# Editing a minibinder against a Nocardia PRC-barrel domain protein

The target, a PRC-barrel domain protein from Nocardia alba (possibly one domain of it): MVPGRIQIRNRSRSDFEFDSRSLAFTTTTLSAGTVIPMKPPAIGYLRRDISGVAQSWDETQIRSLAERLGYRFTKTVVFSDRTADPIGRLLDVVITTEAAAIVTPSLTHLGTDLPHRIVAACDIITVTPEFTHTRTLPAMPA

The starting design, a 72-residue minibinder: DPVIRRADRKIDNYLRYYRELKRENPEKAREFRRDLIDLMRTYLDHYKRKGARSYERLKREFERLEREEAED

Modelled complex:
């Protein structure tokens, strides 16, 4: 267990992190004569104080959307209005998971500052309206 | 700290790409630099909070990019 980490509501659906790392930079060994592209990782993000009674629905919707769009959904990050250092904590998760996208119920959950600081390196995908705010920096593996 | 090591590598890759882009397409390089500055500013705050040993190196690279931005 990682103390001090933001509450994580969802696990990846049977996709293990080491099996689904980004292929943008990583060379995959051809064991069967076929290269199988790995799905890019995505994380979910929501504020429980904004979702309120709809939190379970919001969690379902962001996972469903990520999977429909071809991502490997790894986990949902759940903050509140009392979360300390939300930018830093979310950044830890983005870096650790190498997330290509953050999926959220709406931009309201991210506020005004967080989308600006994150969109450089991650797509931001909203459920309502259904839209992708495309990253500004190209994908580069660590 | 593995998070910091991963971040260092990503930033170094972006800086290398930026140097190539400056030679090939200066206009796109300016757009890329602005976005990279924003990313590095966010990372600097995070590095400082974690006490990262590479903080001073990242800060020097960031300040160099800011000077380039100011001169354009």
């Amino acid at each position: 267990m990682v103390p001090g980490r933001i509450q994580i509501r969802n696990r990846s659906r049977s996709d293990f992190e080491f099996d689904s790392r980004s292929l943008a930079f990583t060379t995959t060994t051809l064991s069967a004569g076929t290269v199988i592209p790995m799905k890019p990782p995505a994380i979910g993000y929501l504020r429980r104080d904004i979702s309120g009674v709809a939190q379970s629905w919001d969690e379902t919707q962001i996972r469903s959307l990520a999977e429909r769009l071809g991502y490997r959904f790894t986990k949902t990050v759940v903050f509140s209005d009392r979360t300390a250092d939300p930018i830093g904590r979310l950044l830890d998760v983005v870096i650790t998971t190498e997330a290509a996208a953050i999926v959220t119920p709406s931009l309201t959950h991210l506020g005004t500052d967080l989308p600006h600081r994150i969109v450089a390196a991650c797509d931001i995908i909203t459920v309502t309206p259904e839209f992708t705010h495309t990253r500004t920096l190209p994908a580069m593996p660590a | 700290d593995p998070v910091i090591r991963r971040a260092d590598r990503k930033i170094d890759n972006y800086l290398r790409y930026y140097r190539e882009l400056k030679r090939e397409n200066p206009e796109k390089a300016r757009e890329f630099r602005r976005d990279l500055i924003d990313l590095m500013r966010t990372y600097l705050d995070h590095y400082k909070r974690k006490g990262a040993r590479s903080y001073e190196r990242l800060k020097r690279e960031f300040e160099r990019l800011e000077r380039e931005e100011a001169e354009d």

The binder laid two helices across a site combining a helical patch of the target (L91, D92, I95), a second helix (H116 to A121) and a largely nonpolar tail (T136 to A142). All structures and outcomes here were computed, and experiments might tell a different story.

At each step, a script edited the best design so far, the incumbent. Edited residues always belong to the binder, and the partners they touch belong to the target.

## Step 1: F32V and R41E

On the binder's second helix, F32 rested against target L137 and P138, while R41 had no steady partner. The pair of edits produced a large predicted gain and was kept.

V32 only grazed L137, and E41 only grazed R117. Elsewhere, binder Y17 reached target P138 and binder L39 reached target A121. Removing the ring may have let the tail settle, and glutamate may suit the nearby arginine, but neither edit was tested alone.

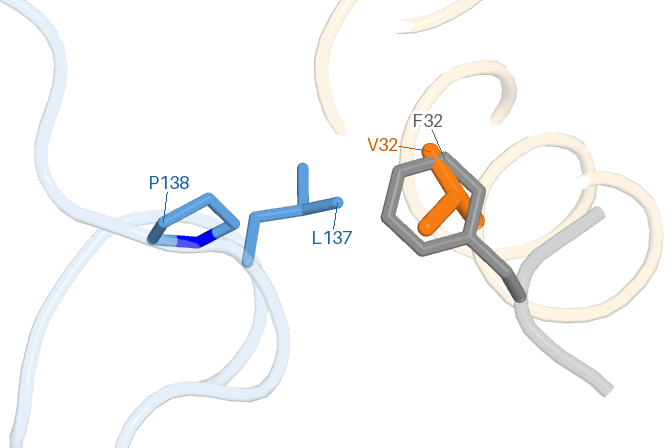
F32V beside target L137 and P138, with the old side chain gray, the new one orange and target residues blue. Throughout, dashed lines are the polar contacts of just the one model drawn; the description keeps to bonds found in a majority of the models.

## Step 2: D35Y

D35, on the second helix, hydrogen-bonded to target T136 and touched L137. With tyrosine there, the design ranked far lower.

Y35 lay against both residues without the hydrogen bond, and binder Y14 lost a bond to target R135. These losses may have contributed, though they do not clearly explain so large a drop.

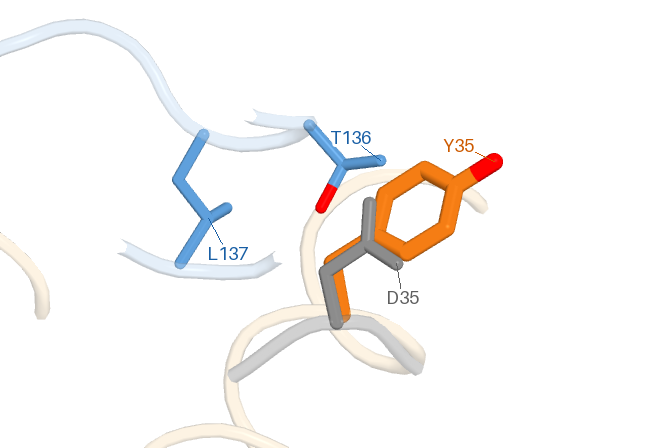
D35Y with target T136 and L137.

## Step 3: H46F

Farther along that helix, H46 hydrogen-bonded to target D92 and leaned on I95. Phenylalanine was predicted to be beneficial and joined the incumbent.

F46 gave up the hydrogen bond but covered D92, I95 and T96. A nonpolar ring probably suited the surface around I95 better than histidine did. The gain came even though binder D35 lost its bond to target T136.

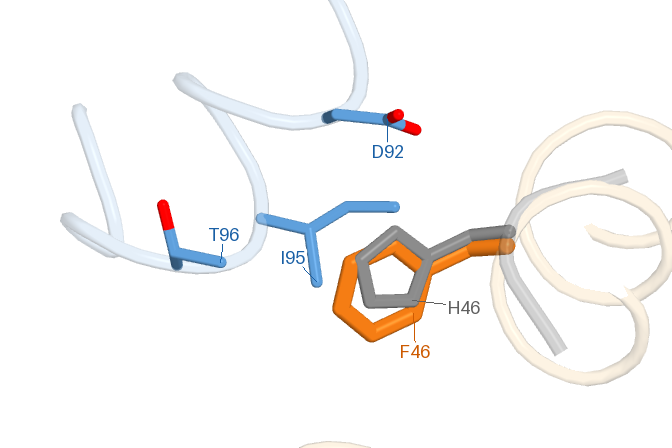
H46F with target D92, I95 and T96.

## Step 4: T42G

T42, a turn before F46, touched target L91 and hydrogen-bonded to R117. The glycine version ranked higher and was carried forward.

G42 made little contact with either, but binder L39 now reached target A120, and binder D35 recovered its bond to T136. Glycine usually costs helix stability, so the benefit may have come from letting the helix sit closer to the target.

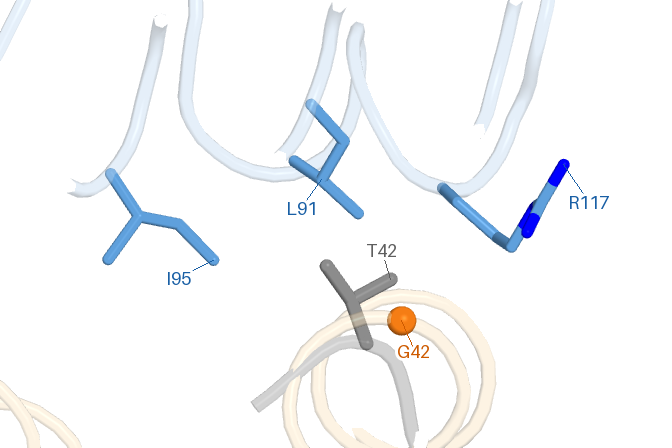
T42G near target L91, I95 and R117.

## Step 5: L36M and L39Y

In the middle of the second helix, L36 brushed target L137, and L39 nestled among A120, A121 and L137. Together the edits gave a predicted loss.

M36 made fuller contact with L137, and Y39 kept leucine's partners, but binder D35 lost its bond to target T136. Extra bulk may have crowded the area, though this step could not separate the two edits.

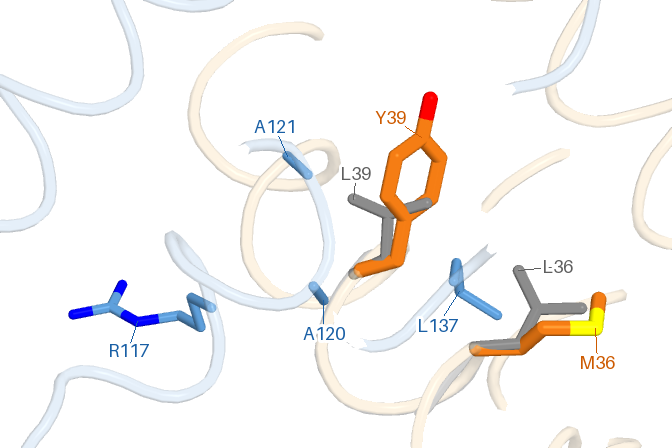
L39Y and L36M with target R117, A120, A121 and L137.

## Step 6: Y14E

Y14, on the first helix, lay against target L137 and M140 and hydrogen-bonded to the backbone of P138. Glutamate was predicted to be strongly deleterious.

E14 formed a salt bridge with R135 and still touched L137, but the pose shifted, and binder R9, N13 and Y17 all lost contacts with the tail. The charge pair apparently could not replace a ring that both covered nonpolar side chains and held the backbone.

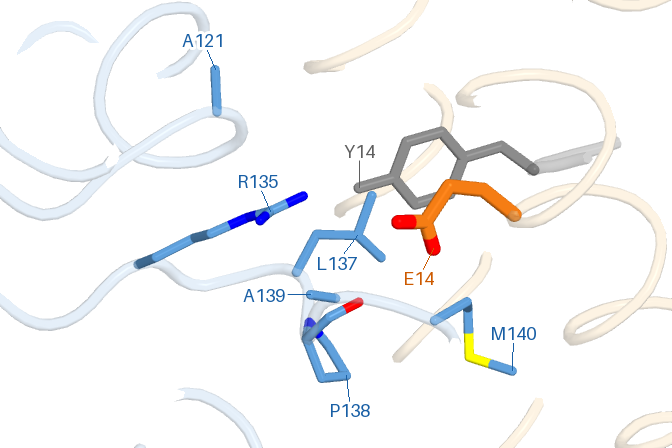
Y14E with target R135, L137, P138 and M140.

## Step 7: D35Y

D35 was bonded to target T136 and touching L137 when tyrosine was tried again, now alongside F46 and G42. This time the edit was predicted to be neutral, and the incumbent stayed.

Y35 again touched both residues without a hydrogen bond. The contacts do not explain the contrast with step 2, but the cost of this edit seemed to depend on the surrounding design.

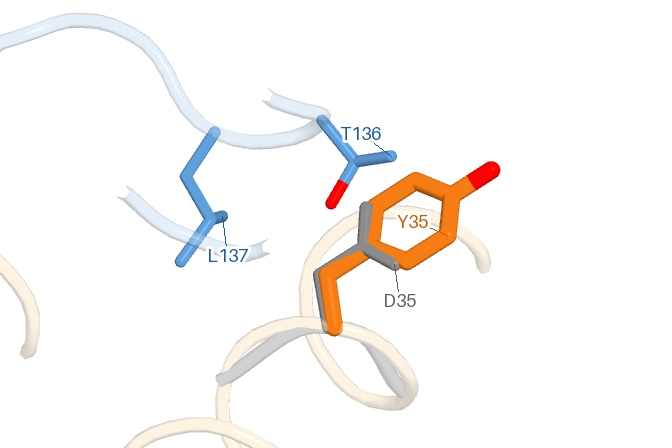
D35Y with target T136 and L137, the old binder laid onto the new pose.

## Step 8: L39E

L39 occupied the nonpolar patch formed by target A120, A121 and L137. Changing it to glutamate brought a large predicted loss.

E39 kept those neighbors and added a salt bridge to R135. Pulling a carboxylate away from water to sit among alanines and leucine likely cost more than the bridge returned.

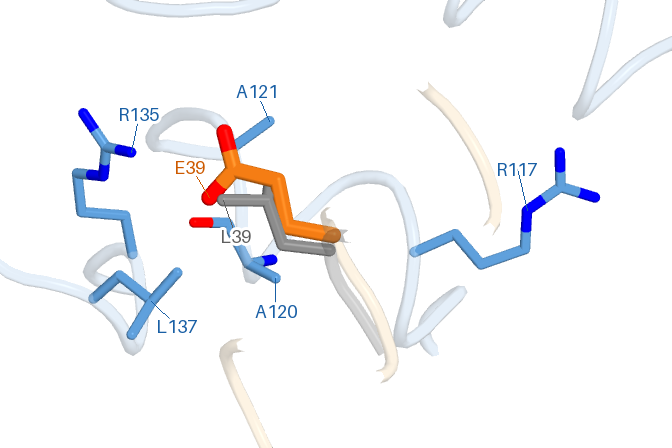
L39E among target A120, A121, R135 and L137.

## Step 9: R9K

R9, on the first helix, touched A142 at the target's tip. Lysine left the ranking about the same and was not adopted.

K9 made the same contact, suggesting that either long, positively charged side chain could serve here.

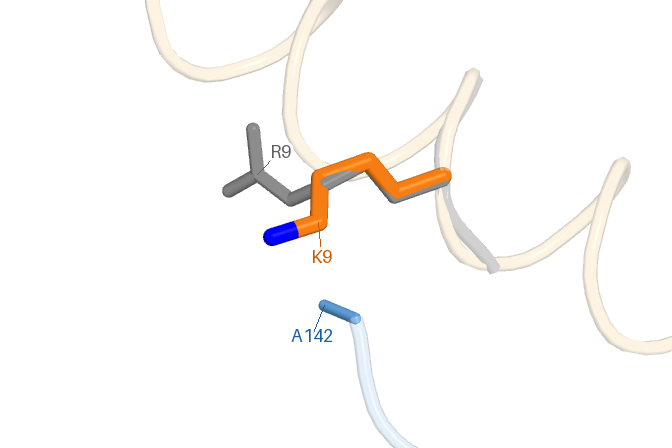
R9K beside target A142.

## Step 10: Y43L and R49K

On the second helix, Y43 rested on target I95, and R49 formed a salt bridge with D92. The doubly edited design ranked lower.

L43 and K49 preserved both interactions, although binder L39 lost touch with target A120. The contacts offer little explanation, and either edit could have been responsible.

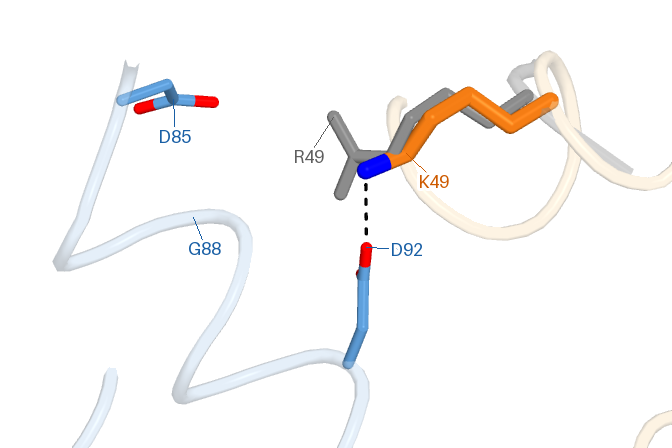
R49K near target D85, G88 and D92.

## Step 11: F46E

The ring of F46 covered target D92 and I95. Glutamate in its place was predicted to be highly deleterious.

E46 still touched I95 but brought its negative charge close to D92. Repulsion, along with the loss of nonpolar cover, was the likely cause.

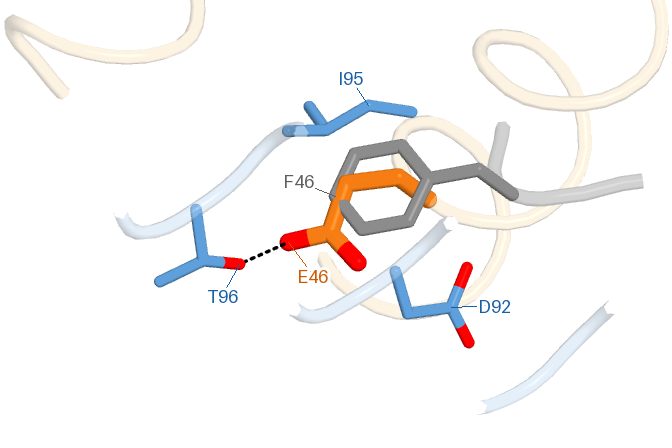
F46E with target D92, I95 and T96.

## Step 12: F46Y and R49L

Both F46 and R49 met target D92, the ring by leaning on it and on I95, the arginine through a salt bridge. This combination resulted in a predicted loss.

Y46 covered D92, I95 and T96, whereas L49 scarcely reached D92. The missing salt bridge is a plausible cause, but tyrosine's added hydroxyl could also have mattered.

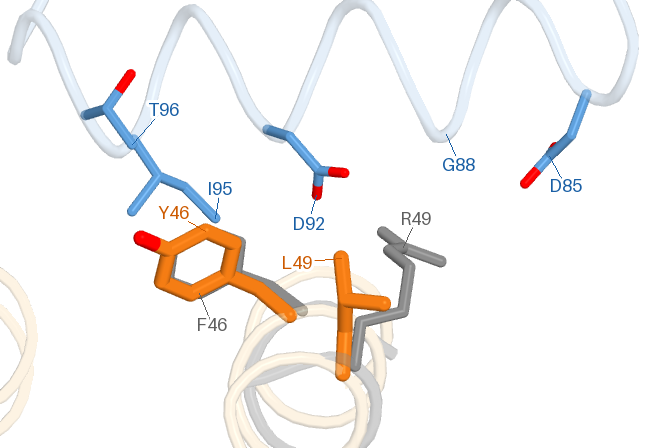
F46Y and R49L with target D92, I95 and T96.

## Step 13: Y17E and F46L

Y17, on the first helix, lay over target P138 and M140, while F46 covered D92 and I95. The edited design ranked far below the incumbent.

The pose shifted, leaving E17 without a steady partner and L46 just skimming I95 and T96. Removing rings from two separate parts of the interface probably loosened the fit, though each edit's share is unknown.

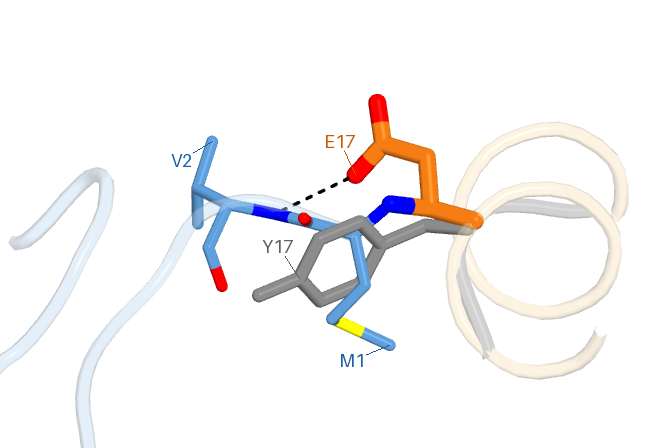
Y17E with target M1 and V2, the old binder laid onto the new pose.

## Step 14: L39Y

L39, seated against target A120, A121 and L137, was changed to tyrosine, this time alone. The edit was predicted to be deleterious.

Y39 kept the same partners, but binder Y17 lost target P138 and binder D35 lost its bond to T136. The larger ring may have nudged the tail aside. The loss in step 5 therefore did not require L36M.

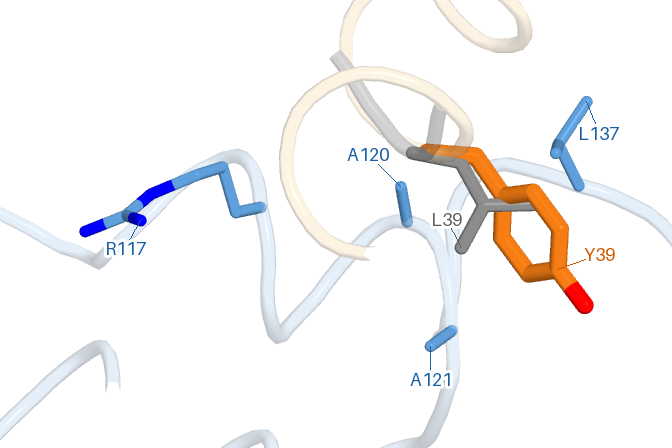
L39Y with target R117, A120, A121 and L137.

## Step 15: Y14N

Y14 held the target's tail through L137, M140 and the backbone of P138. Asparagine ranked lower.

N14 reached those residues only faintly and made no backbone hydrogen bond. With a neutral replacement also losing ground, tyrosine's size and reach seemed important, beyond any problem with glutamate's charge in step 6.

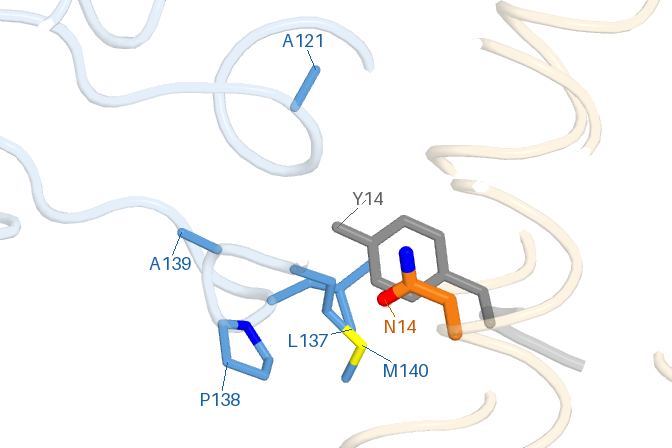
Y14N with target L137, P138 and M140.

## Step 16: R6K and F46E

R6, early in the first helix, formed a salt bridge with target E98 and a hydrogen bond to the backbone of T96. F46 sat on D92 and I95. Editing both led to a large predicted loss.

K6 gave up arginine's interactions and touched A142 instead, while E46 retained only I95. Because F46E alone had caused a large drop, the effect of R6K remained unclear.

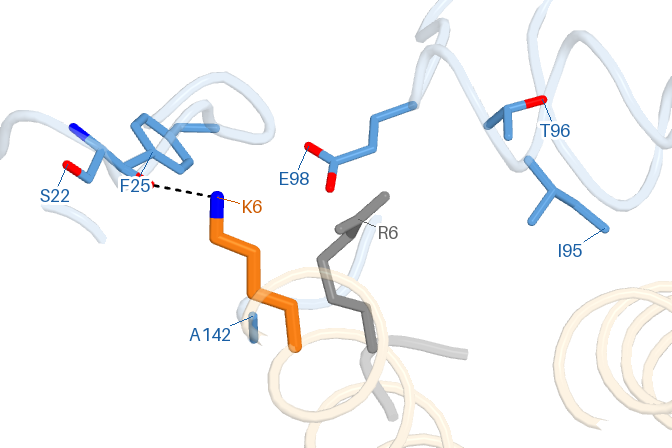
R6K near target T96, E98 and A142.

## Step 17: N13L

N13, on the first helix, touched target M140 and hydrogen-bonded to the backbone of P141. Leucine was predicted to be neutral, so the incumbent remained.

L13 lay against M140 and P141, perhaps making up for the lost hydrogen bond with nonpolar contact.

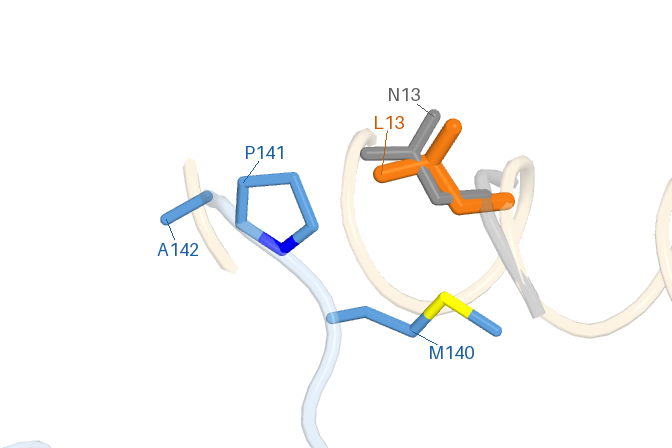
N13L with target M140, P141 and A142.

## The final design

The best design came from step 4 and carried F32V, R41E, T42G and H46F. It ranked far higher than the start, with a confidently predicted interface.

Its sequence: DPVIRRADRKIDNYLRYYRELKRENPEKAREVRRDLIDLMEGYLDFYKRKGARSYERLKREFERLEREEAED

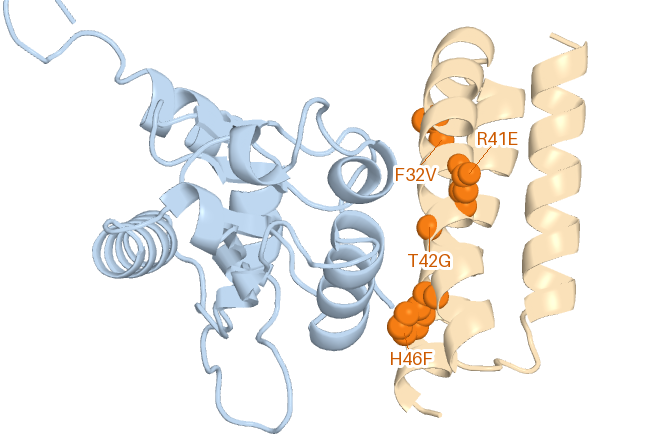
The final complex, with the target pale blue, the binder pale orange and side chains that differ from the start as orange spheres.

## What this target wants

The predictions favor a binder with three main nonpolar contacts: tyrosine at 14 against the target's tail, leucine at 39 against target A120, A121 and L137, and phenylalanine at 46 over target D92 and I95. They also favor glycine over threonine at 42, and V32 with E41 as a pair.

Around these, the modelled interface used binder Y17 on the tail, Y43 on target I95, and salt bridges from binder R6, D45 and R49 to target E98, R117 and D92, respectively. None of these was tested alone. Binder positions 9 and 13 tolerated the replacements tried, while aspartate was the safer choice at 35.

The predictions argue against a bulky ring at 39, a short polar side chain at 14, and above all glutamate at 14, 39 or 46, even where it gains a salt bridge.